Q: A methionine on a helix of the bacterial large ribosomal subunit protein uL22 sits amid the site this nanobody covers. Here are the sequences, each numbered sequentially rather than by an antibody scheme.

Target: MISKAVSKYVRRTPRKVNHVLRTIRGKNVDYAFMLLKTLKQASKDDVSKTLKSAVSNAFEKGFTDSQRIFISQAYSTEGPILKRFKPRAMGRATRRLKRLSHITIILEEKIV

Starting nanobody: QVQLVESGGGLVQPGGSLRLSCAASGFTFSRRYMSWVRQAPGEGFEWVSSINPSGNVEDGDSAKGRFTTSRDDAKNTLYLQMSNLQPEDTGVYYCATVRVSYDDLDDVSWGQGTQVTVSS

Predicted starting complex, target first:
Amino acid sequence: MISKAVSKYVRRTPRKVNHVLRTIRGKNVDYAFMLLKTLKQASKDDVSKTLKSAVSNAFEKGFTDSQRIFISQAYSTEGPILKRFKPRAMGRATRRLKRLSHITIILEEKIV
Amino acid sequence: QVQLVESGGGLVQPGGSLRLSCAASGFTFSRRYMSWVRQAPGEGFEWVSSINPSGNVEDGDSAKGRFTTSRDDAKNTLYLQMSNLQPEDTGVYYCATVRVSYDDLDDVSWGQGTQVTVSS
């Protein structure tokens, strides 16, 4: 492992995020950014931000040859449920429960 | 500055073949991942294939078994050999490259595209 990035409290379900993460897992970072640009799913933006953070962390450690940097792990986990528990004052209360997620991307160096 | 110029598109009948070319300049072509991306009328972009500096190719679902991606580093040129073309392959085909660096972590450069039309 040369770097790791975690995006916490992403407003997407883990299932939706994992769908995107499967497409980039095991791929070179240059390729992964290109692929993410072509995807239609909204979760791609959250994944792209996490990948940018992981690559930036790798650059800060001196791993600057992006052609040798690969995504070794890419997964999402369940975060908390976003909810608002306020007493009703008047009228109808509409509450929606949203499962948040945490995105983890781990990079490694490979000889190519 | 990065320049990518696609050519070789045209009108073909179903089952036909085309060879697309992408002339590259303004960067070290031999060190870059290069990609083909297409856009059908009224649709978003679809990744077709990518080729790394060592010549290893990854194909998208639409390309497997029908399209061959290659590169000629001496000529700074990316190729896409398309065969058994179908009407669903109609669209604009773009050559693209990504450079990840301290200044631009996900800067994508695109060509203007070349039109491929498959109809009888």

What surrounds that methionine?

A: The target's M34 is flanked by Y31, F33 and T38 in a largely helical site that also includes F59 and the lysines K27, K37 and K52. All structures and binding effects here are computed, not measured. Substitutions are in the binder, and each mutant is compared with its parent, the best design so far.

Q: Y102, in CDR3, rests on the target's F59 and T64 and hydrogen-bonds to the F59 backbone. Does Y102→P leave predicted affinity intact?

A: Predicted affinity actually increases, and this mutant becomes the parent. Proline keeps only the F59 contact, so contacts don't explain the gain. Its ring may stiffen the loop in a useful shape.

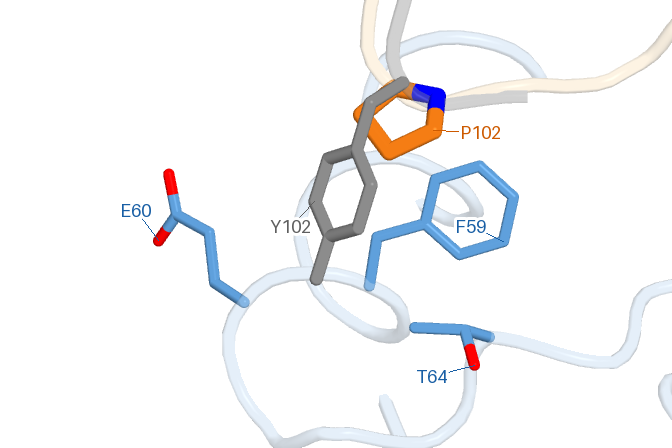
Y102→P beside the target's F59, E60 and T64, with the old side chain gray, the new one orange and target residues blue. In every panel, a dashed line is a polar contact in that particular model; a bond that most other predictions lack is treated as absent in the text.

Q: S50, in CDR2, lies against the target's Y31. Can I order S50→Q without worrying about losing binding?

A: No, binding is predicted to drop, so serine stays. The mutant has no reliable modelled placement on the target. Glutamine may be too long for the space beside Y31.

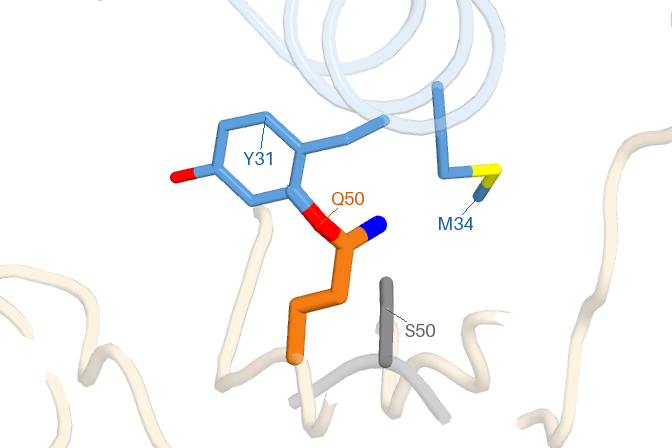
S50→Q near the target's Y31 and M34.

Q: L105, in CDR3, contacts the target's K52 and F59. Would L105→I be preferred over the parent?

A: Yes, it is predicted to bind better and is carried forward. Isoleucine keeps those contacts and adds the target's F33, V55 and S56. Branching closer to the backbone seems to fit this largely nonpolar patch better.

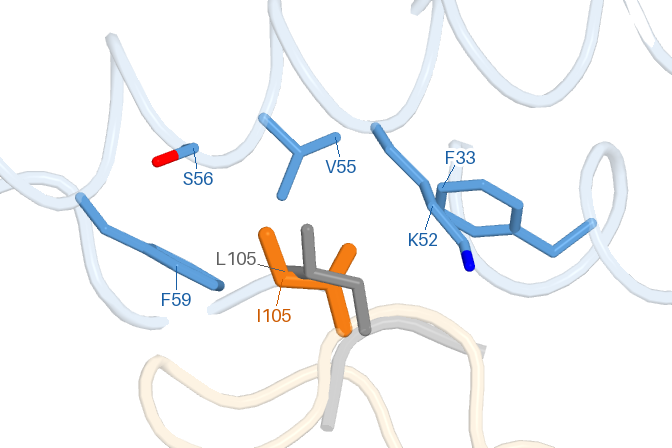
L105→I among the target's F33, K52, V55, S56 and F59.

Q: D106, in CDR3, leans on the target's F33 and K52 and forms salt bridges with K37 and K52. Is D106→Q likely to hurt the interaction?

A: Yes, the prediction is that it hurts, so aspartate stays. Glutamine retains only F33. Elsewhere, the binder's E58 gains a hydrogen bond to the target's Y31, while its F45 leaves T38. Losing the negative charge beside the lysines is the likely cost.

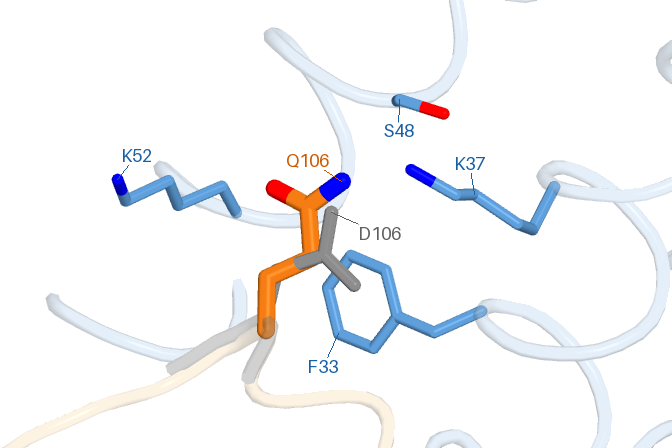
D106→Q with the target's F33, K37, S48 and K52.

Q: S101, in CDR3, only grazes the target's F59. How would you classify S101→R: enhancing, reducing or neutral?

A: Affinity-reducing, by prediction, and it is set aside. Arginine also just grazes F59, and the binder's Y33 loses the target's D30. Added positive charge may suit this lysine-rich site poorly, but the contacts give no clear cause.

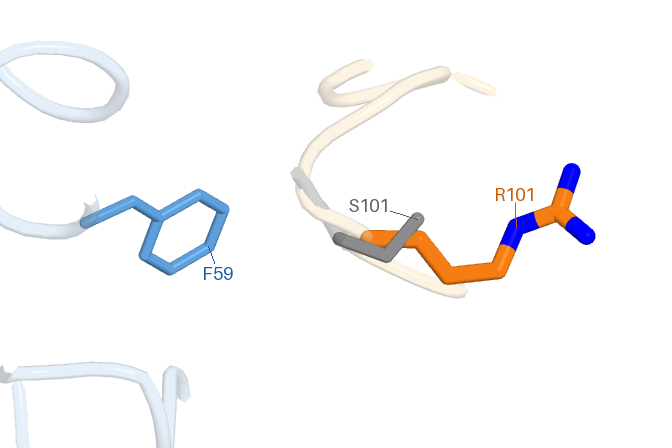
S101→R beside the target's F59.

Q: Back at D106, with its salt bridges to the target's K37 and K52, which direction does binding move with D106→L?

A: Downward in the model, so the parent stands. Leucine still sits against F33 and K52 but cannot form salt bridges. Packing alone apparently does not replace the charge.

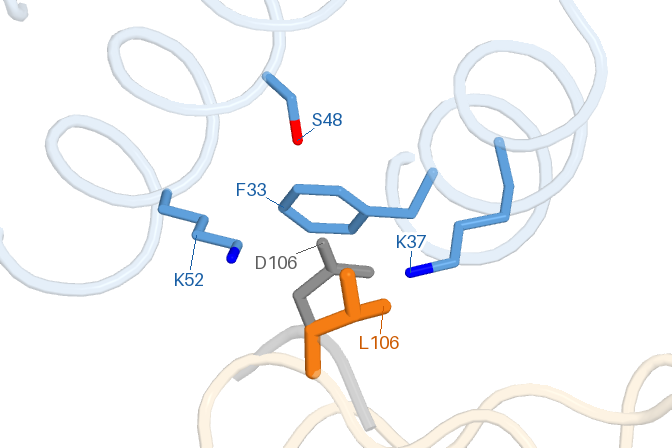
D106→L with the target's F33, K37, S48 and K52.

Q: The binder's S50 touches the target's Y31, and in CDR3, V98 touches D30, S101 brushes F59 and P102 rests on it. Does S50→Y/V98→T/S101→D/P102→L preserve affinity?

A: No, predicted affinity falls sharply, and nothing is kept. No dependable binding arrangement emerges. Tyrosine could crowd Y31 and losing proline could loosen the loop, but neither can be singled out.

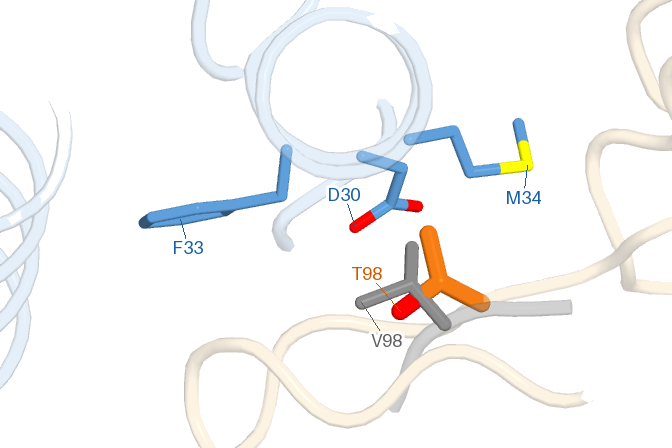
V98→T near the target's D30, F33 and M34.

Q: Could I safely order S50→L, replacing the serine against the target's Y31?

A: No, expect weaker binding and keep serine. Leucine touches both Y31 and the target's M34, but the binder's A96 loses M34. The larger side chain seems to gain its contact at a neighbor's expense.

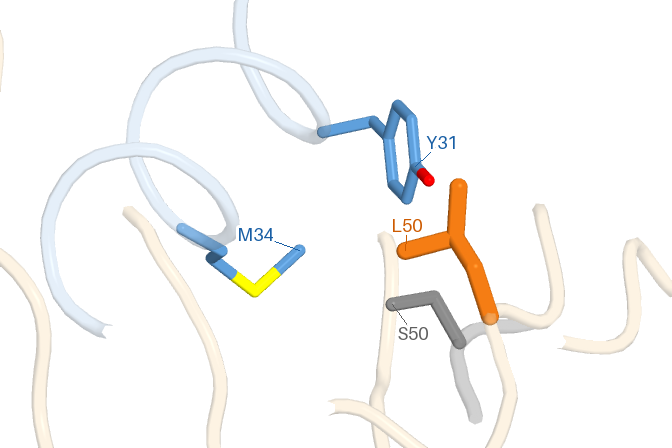
S50→L against the target's Y31 and M34.

Q: R31, in CDR1, hydrogen-bonds through its backbone to the target's Q67. The binder's S50 meets Y31, T97 in CDR3 skims M34, and P102 meets F59. Would R31→W/S50→A/T97→V/P102→R be preferred over the parent?

A: No, the parent is predicted to bind far better and remains. W31 hardly reaches Q67, A50 keeps Y31, and V97 has no lasting contact. R102 touches F59 and hydrogen-bonds to its backbone. The binder's E58 adds packing on K27, but I105 loses F59. A disturbed CDR3 may contribute, though no substitution is isolated.

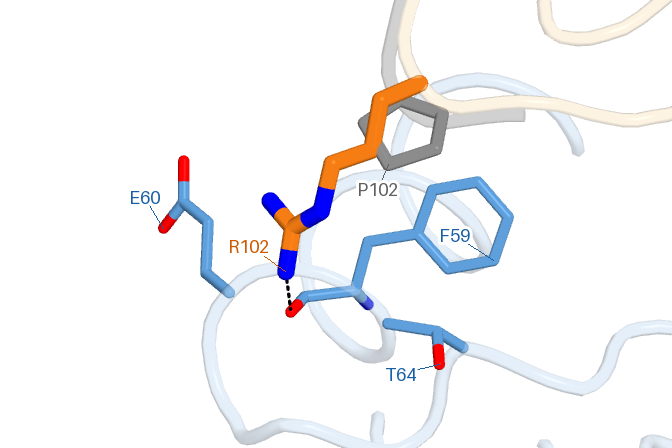
P102→R beside the target's F59, E60 and T64.

Q: Could you tell me whether D106→N is likely to hurt, given that the aspartate touches the target's F33 and pairs with K37 and K52?

A: Yes, it is expected to hurt and is dropped. Asparagine makes only faint contact with F33 and K37. It is nearly aspartate's shape without the charge, so together with glutamine and leucine it points to charge as the key.

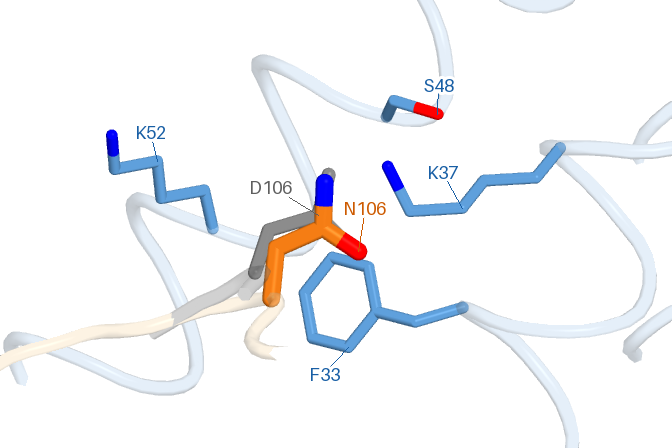
D106→N with the target's F33, K37, S48 and K52.

Q: S35, in CDR1, touches the target's M34. The binder's S50 touches Y31, I105 fills the patch from F33 to F59, and D106 pairs with the lysines. How would you classify S35→Y/S50→W/I105→T/D106→V?

A: Strongly affinity-reducing in the prediction, so the parent is unchanged. The complex cannot be modelled with confidence. Bulky rings, a more polar residue at 105 and the lost charge are all plausible causes.

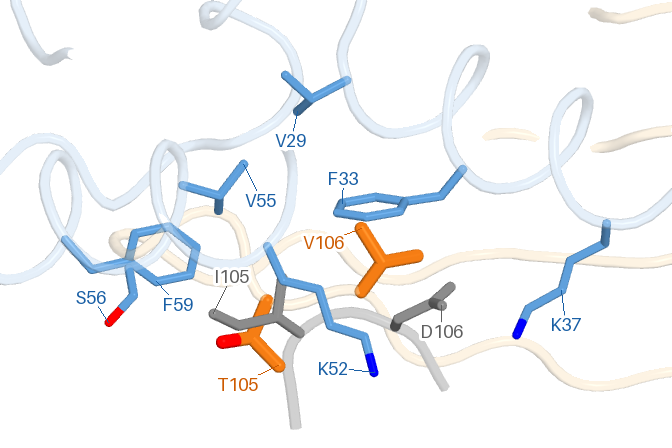
D106→V and I105→T, with the mutant laid onto the parent's pose, near the target's F33, K37, K52, V55 and F59.

Q: P53, in CDR2, contacts the target's Q67. The binder's T97 skims M34, V100 in CDR3 nestles among D30, F33, F59 and S66, and I105 also meets F33 and F59. Which way does binding move with P53→D/T97→G/V100→R/I105→L?

A: Steeply downward, as computed, and none is retained. The mutant's position on the target is uncertain. Returning to leucine undoes an earlier gain, and arginine may not fit valine's niche, but the blame cannot be divided.

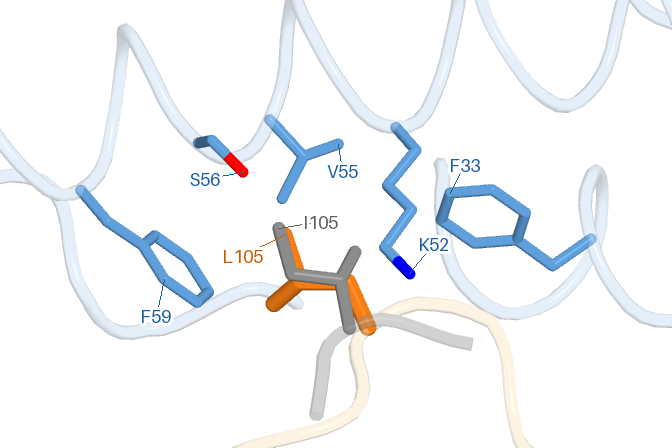
I105→L among the target's F33, K52, V55, S56 and F59.

Q: Y33, in CDR1, contacts the target's N28, D30 and Y31, and the binder's S101 brushes F59. Does affinity survive Y33→M/S101→T?

A: Predicted affinity rises, making this the parent. M33 keeps D30 and Y31 and trades N28 for M34, which the binder's framework W110 now touches too. T101 still only brushes F59. Flexible methionine may allow closer packing around M34, though the pair shares the credit.

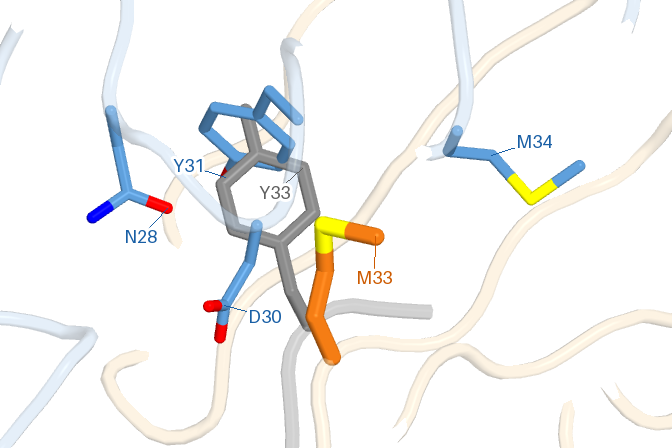
Y33→M with the target's N28, D30, Y31 and M34.

Q: In this parent, R31 only lightly touches the target's Q67, and S50 only lightly touches Y31. Can I order R31→P/S50→N without losing binding?

A: No, a large loss is predicted, so the parent stays. Yet P31 makes a backbone hydrogen bond to Q67 and N50 settles against Y31, so contacts don't explain it. Proline might strain CDR1, or asparagine might suit position 50 poorly.

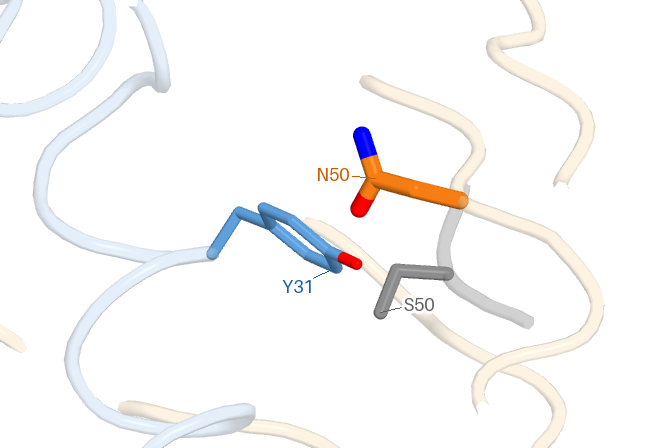
S50→N beside the target's Y31.

Q: T28, in CDR1, makes no persistent contact with the target. Would T28→I be preferred over the parent?

A: No, predicted binding is about the same, and threonine stays. Isoleucine makes no lasting contact either, which probably explains the indifference.

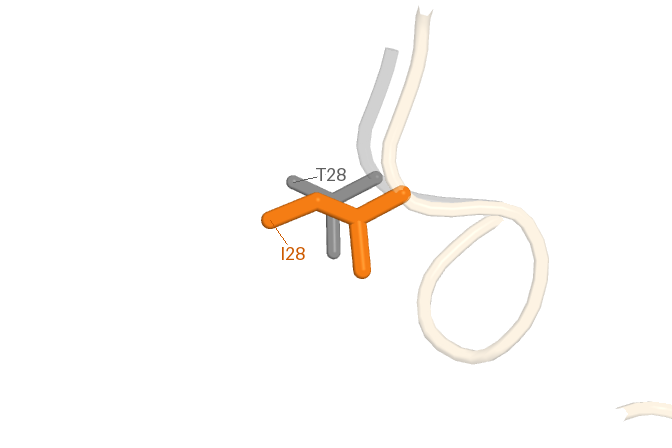
T28→I, with no target residue close enough to be drawn.

Q: The binder's T28 and CDR3's R99 and D107 lack stable target contacts, while T101 grazes the target's F59. Is T28→I/R99→S/T101→L/D107→S likely to hurt?

A: No, it is predicted to help, and this becomes the parent. I28, S99 and S107 still make no stable contact and L101 only grazes F59, but the binder's V98 gains the target's F33. Since T28→I alone was neutral, the CDR3 substitutions may be helping the loop settle.

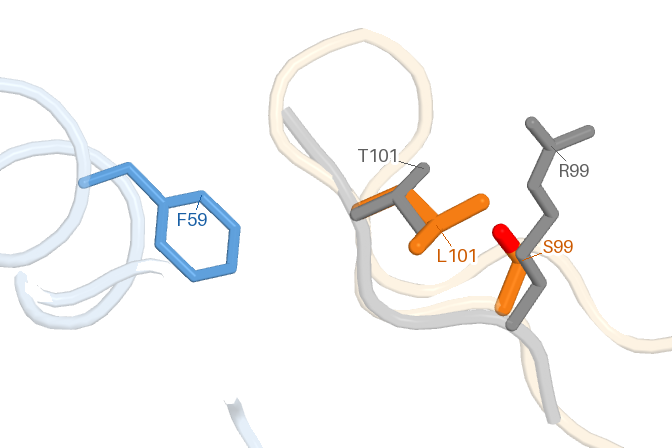
T101→L and R99→S near the target's F59.

Q: The binder's S35 and CDR3's A96 touch the target's M34. E58, in CDR2, forms a salt bridge with K27 and touches Y31, and L101 skims F59. How would you classify S35→Y/E58→I/A96→W/L101→I?

A: Predicted to be strongly affinity-reducing, and it is discarded. The binder shifts on the target. Y35 hydrogen-bonds to D30, W96 meets D30, Y31 and M34, I58 moves to Q67, and I101 loses steady contact. The binder's M33 abandons its partners for Q67, while F45 reaches Y31 and M34. The large rings may force the shift, with the lost salt bridge adding to the cost.

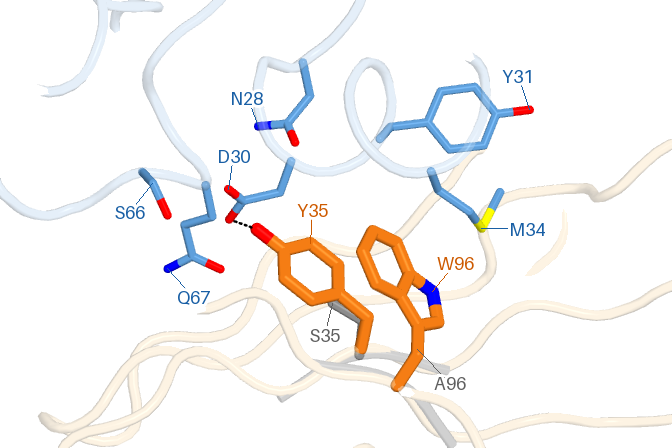
S35→Y and A96→W, with the parent laid onto the new pose, near the target's D30, Y31, M34 and Q67.

Q: Which design comes out best overall?

A: The one carrying T28→I/Y33→M/R99→S/S101→L/Y102→P/L105→I/D107→S. It is predicted to bind far better than the start, with a confidently modelled interface.

Final nanobody: QVQLVESGGGLVQPGGSLRLSCAASGFIFSRRMMSWVRQAPGEGFEWVSSINPSGNVEDGDSAKGRFTTSRDDAKNTLYLQMSNLQPEDTGVYYCATVSVLPDDIDSVSWGQGTQVTVSS

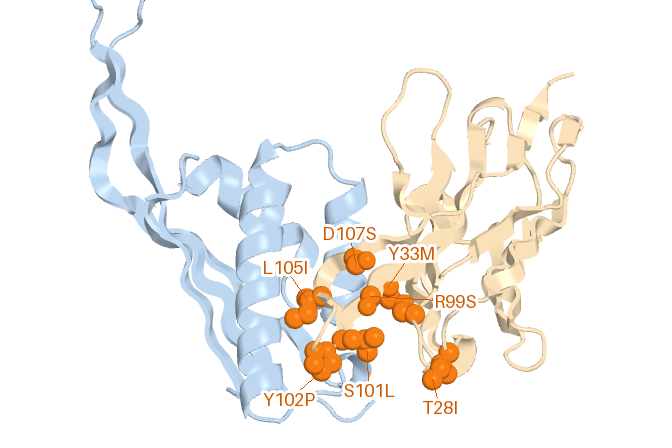
The final complex, with the target pale blue, the binder pale orange and side chains that differ from the start as orange spheres.

Q: What does this target want from a binder?

A: The predictions favor close nonpolar packing with well-placed negative charge. The target's M34 is surrounded by the binder's M33, S35, A96, V108 and W110, while framework V37, F45 and W47 cover T38. Toward the target's F33 and F59, the favored arrangement is valine at 98 and 100, proline at 102 and isoleucine rather than leucine at 105.

Position 106 favors aspartate, which in the final model pairs with the target's K37; neutral replacements all fared worse. E58 pairs with K27, though its value was never isolated. Serine is the safest choice at 50, where every mutant with a replacement lost ground, alone or in combination.

The predictions argue against arginine at 101 and, less directly, against large rings at 35, 50 and 96. They also caution against chasing contacts for their own sake, since leucine at 50 added one and fared worse, while proline at 102 gave up a hydrogen bond and improved predicted binding.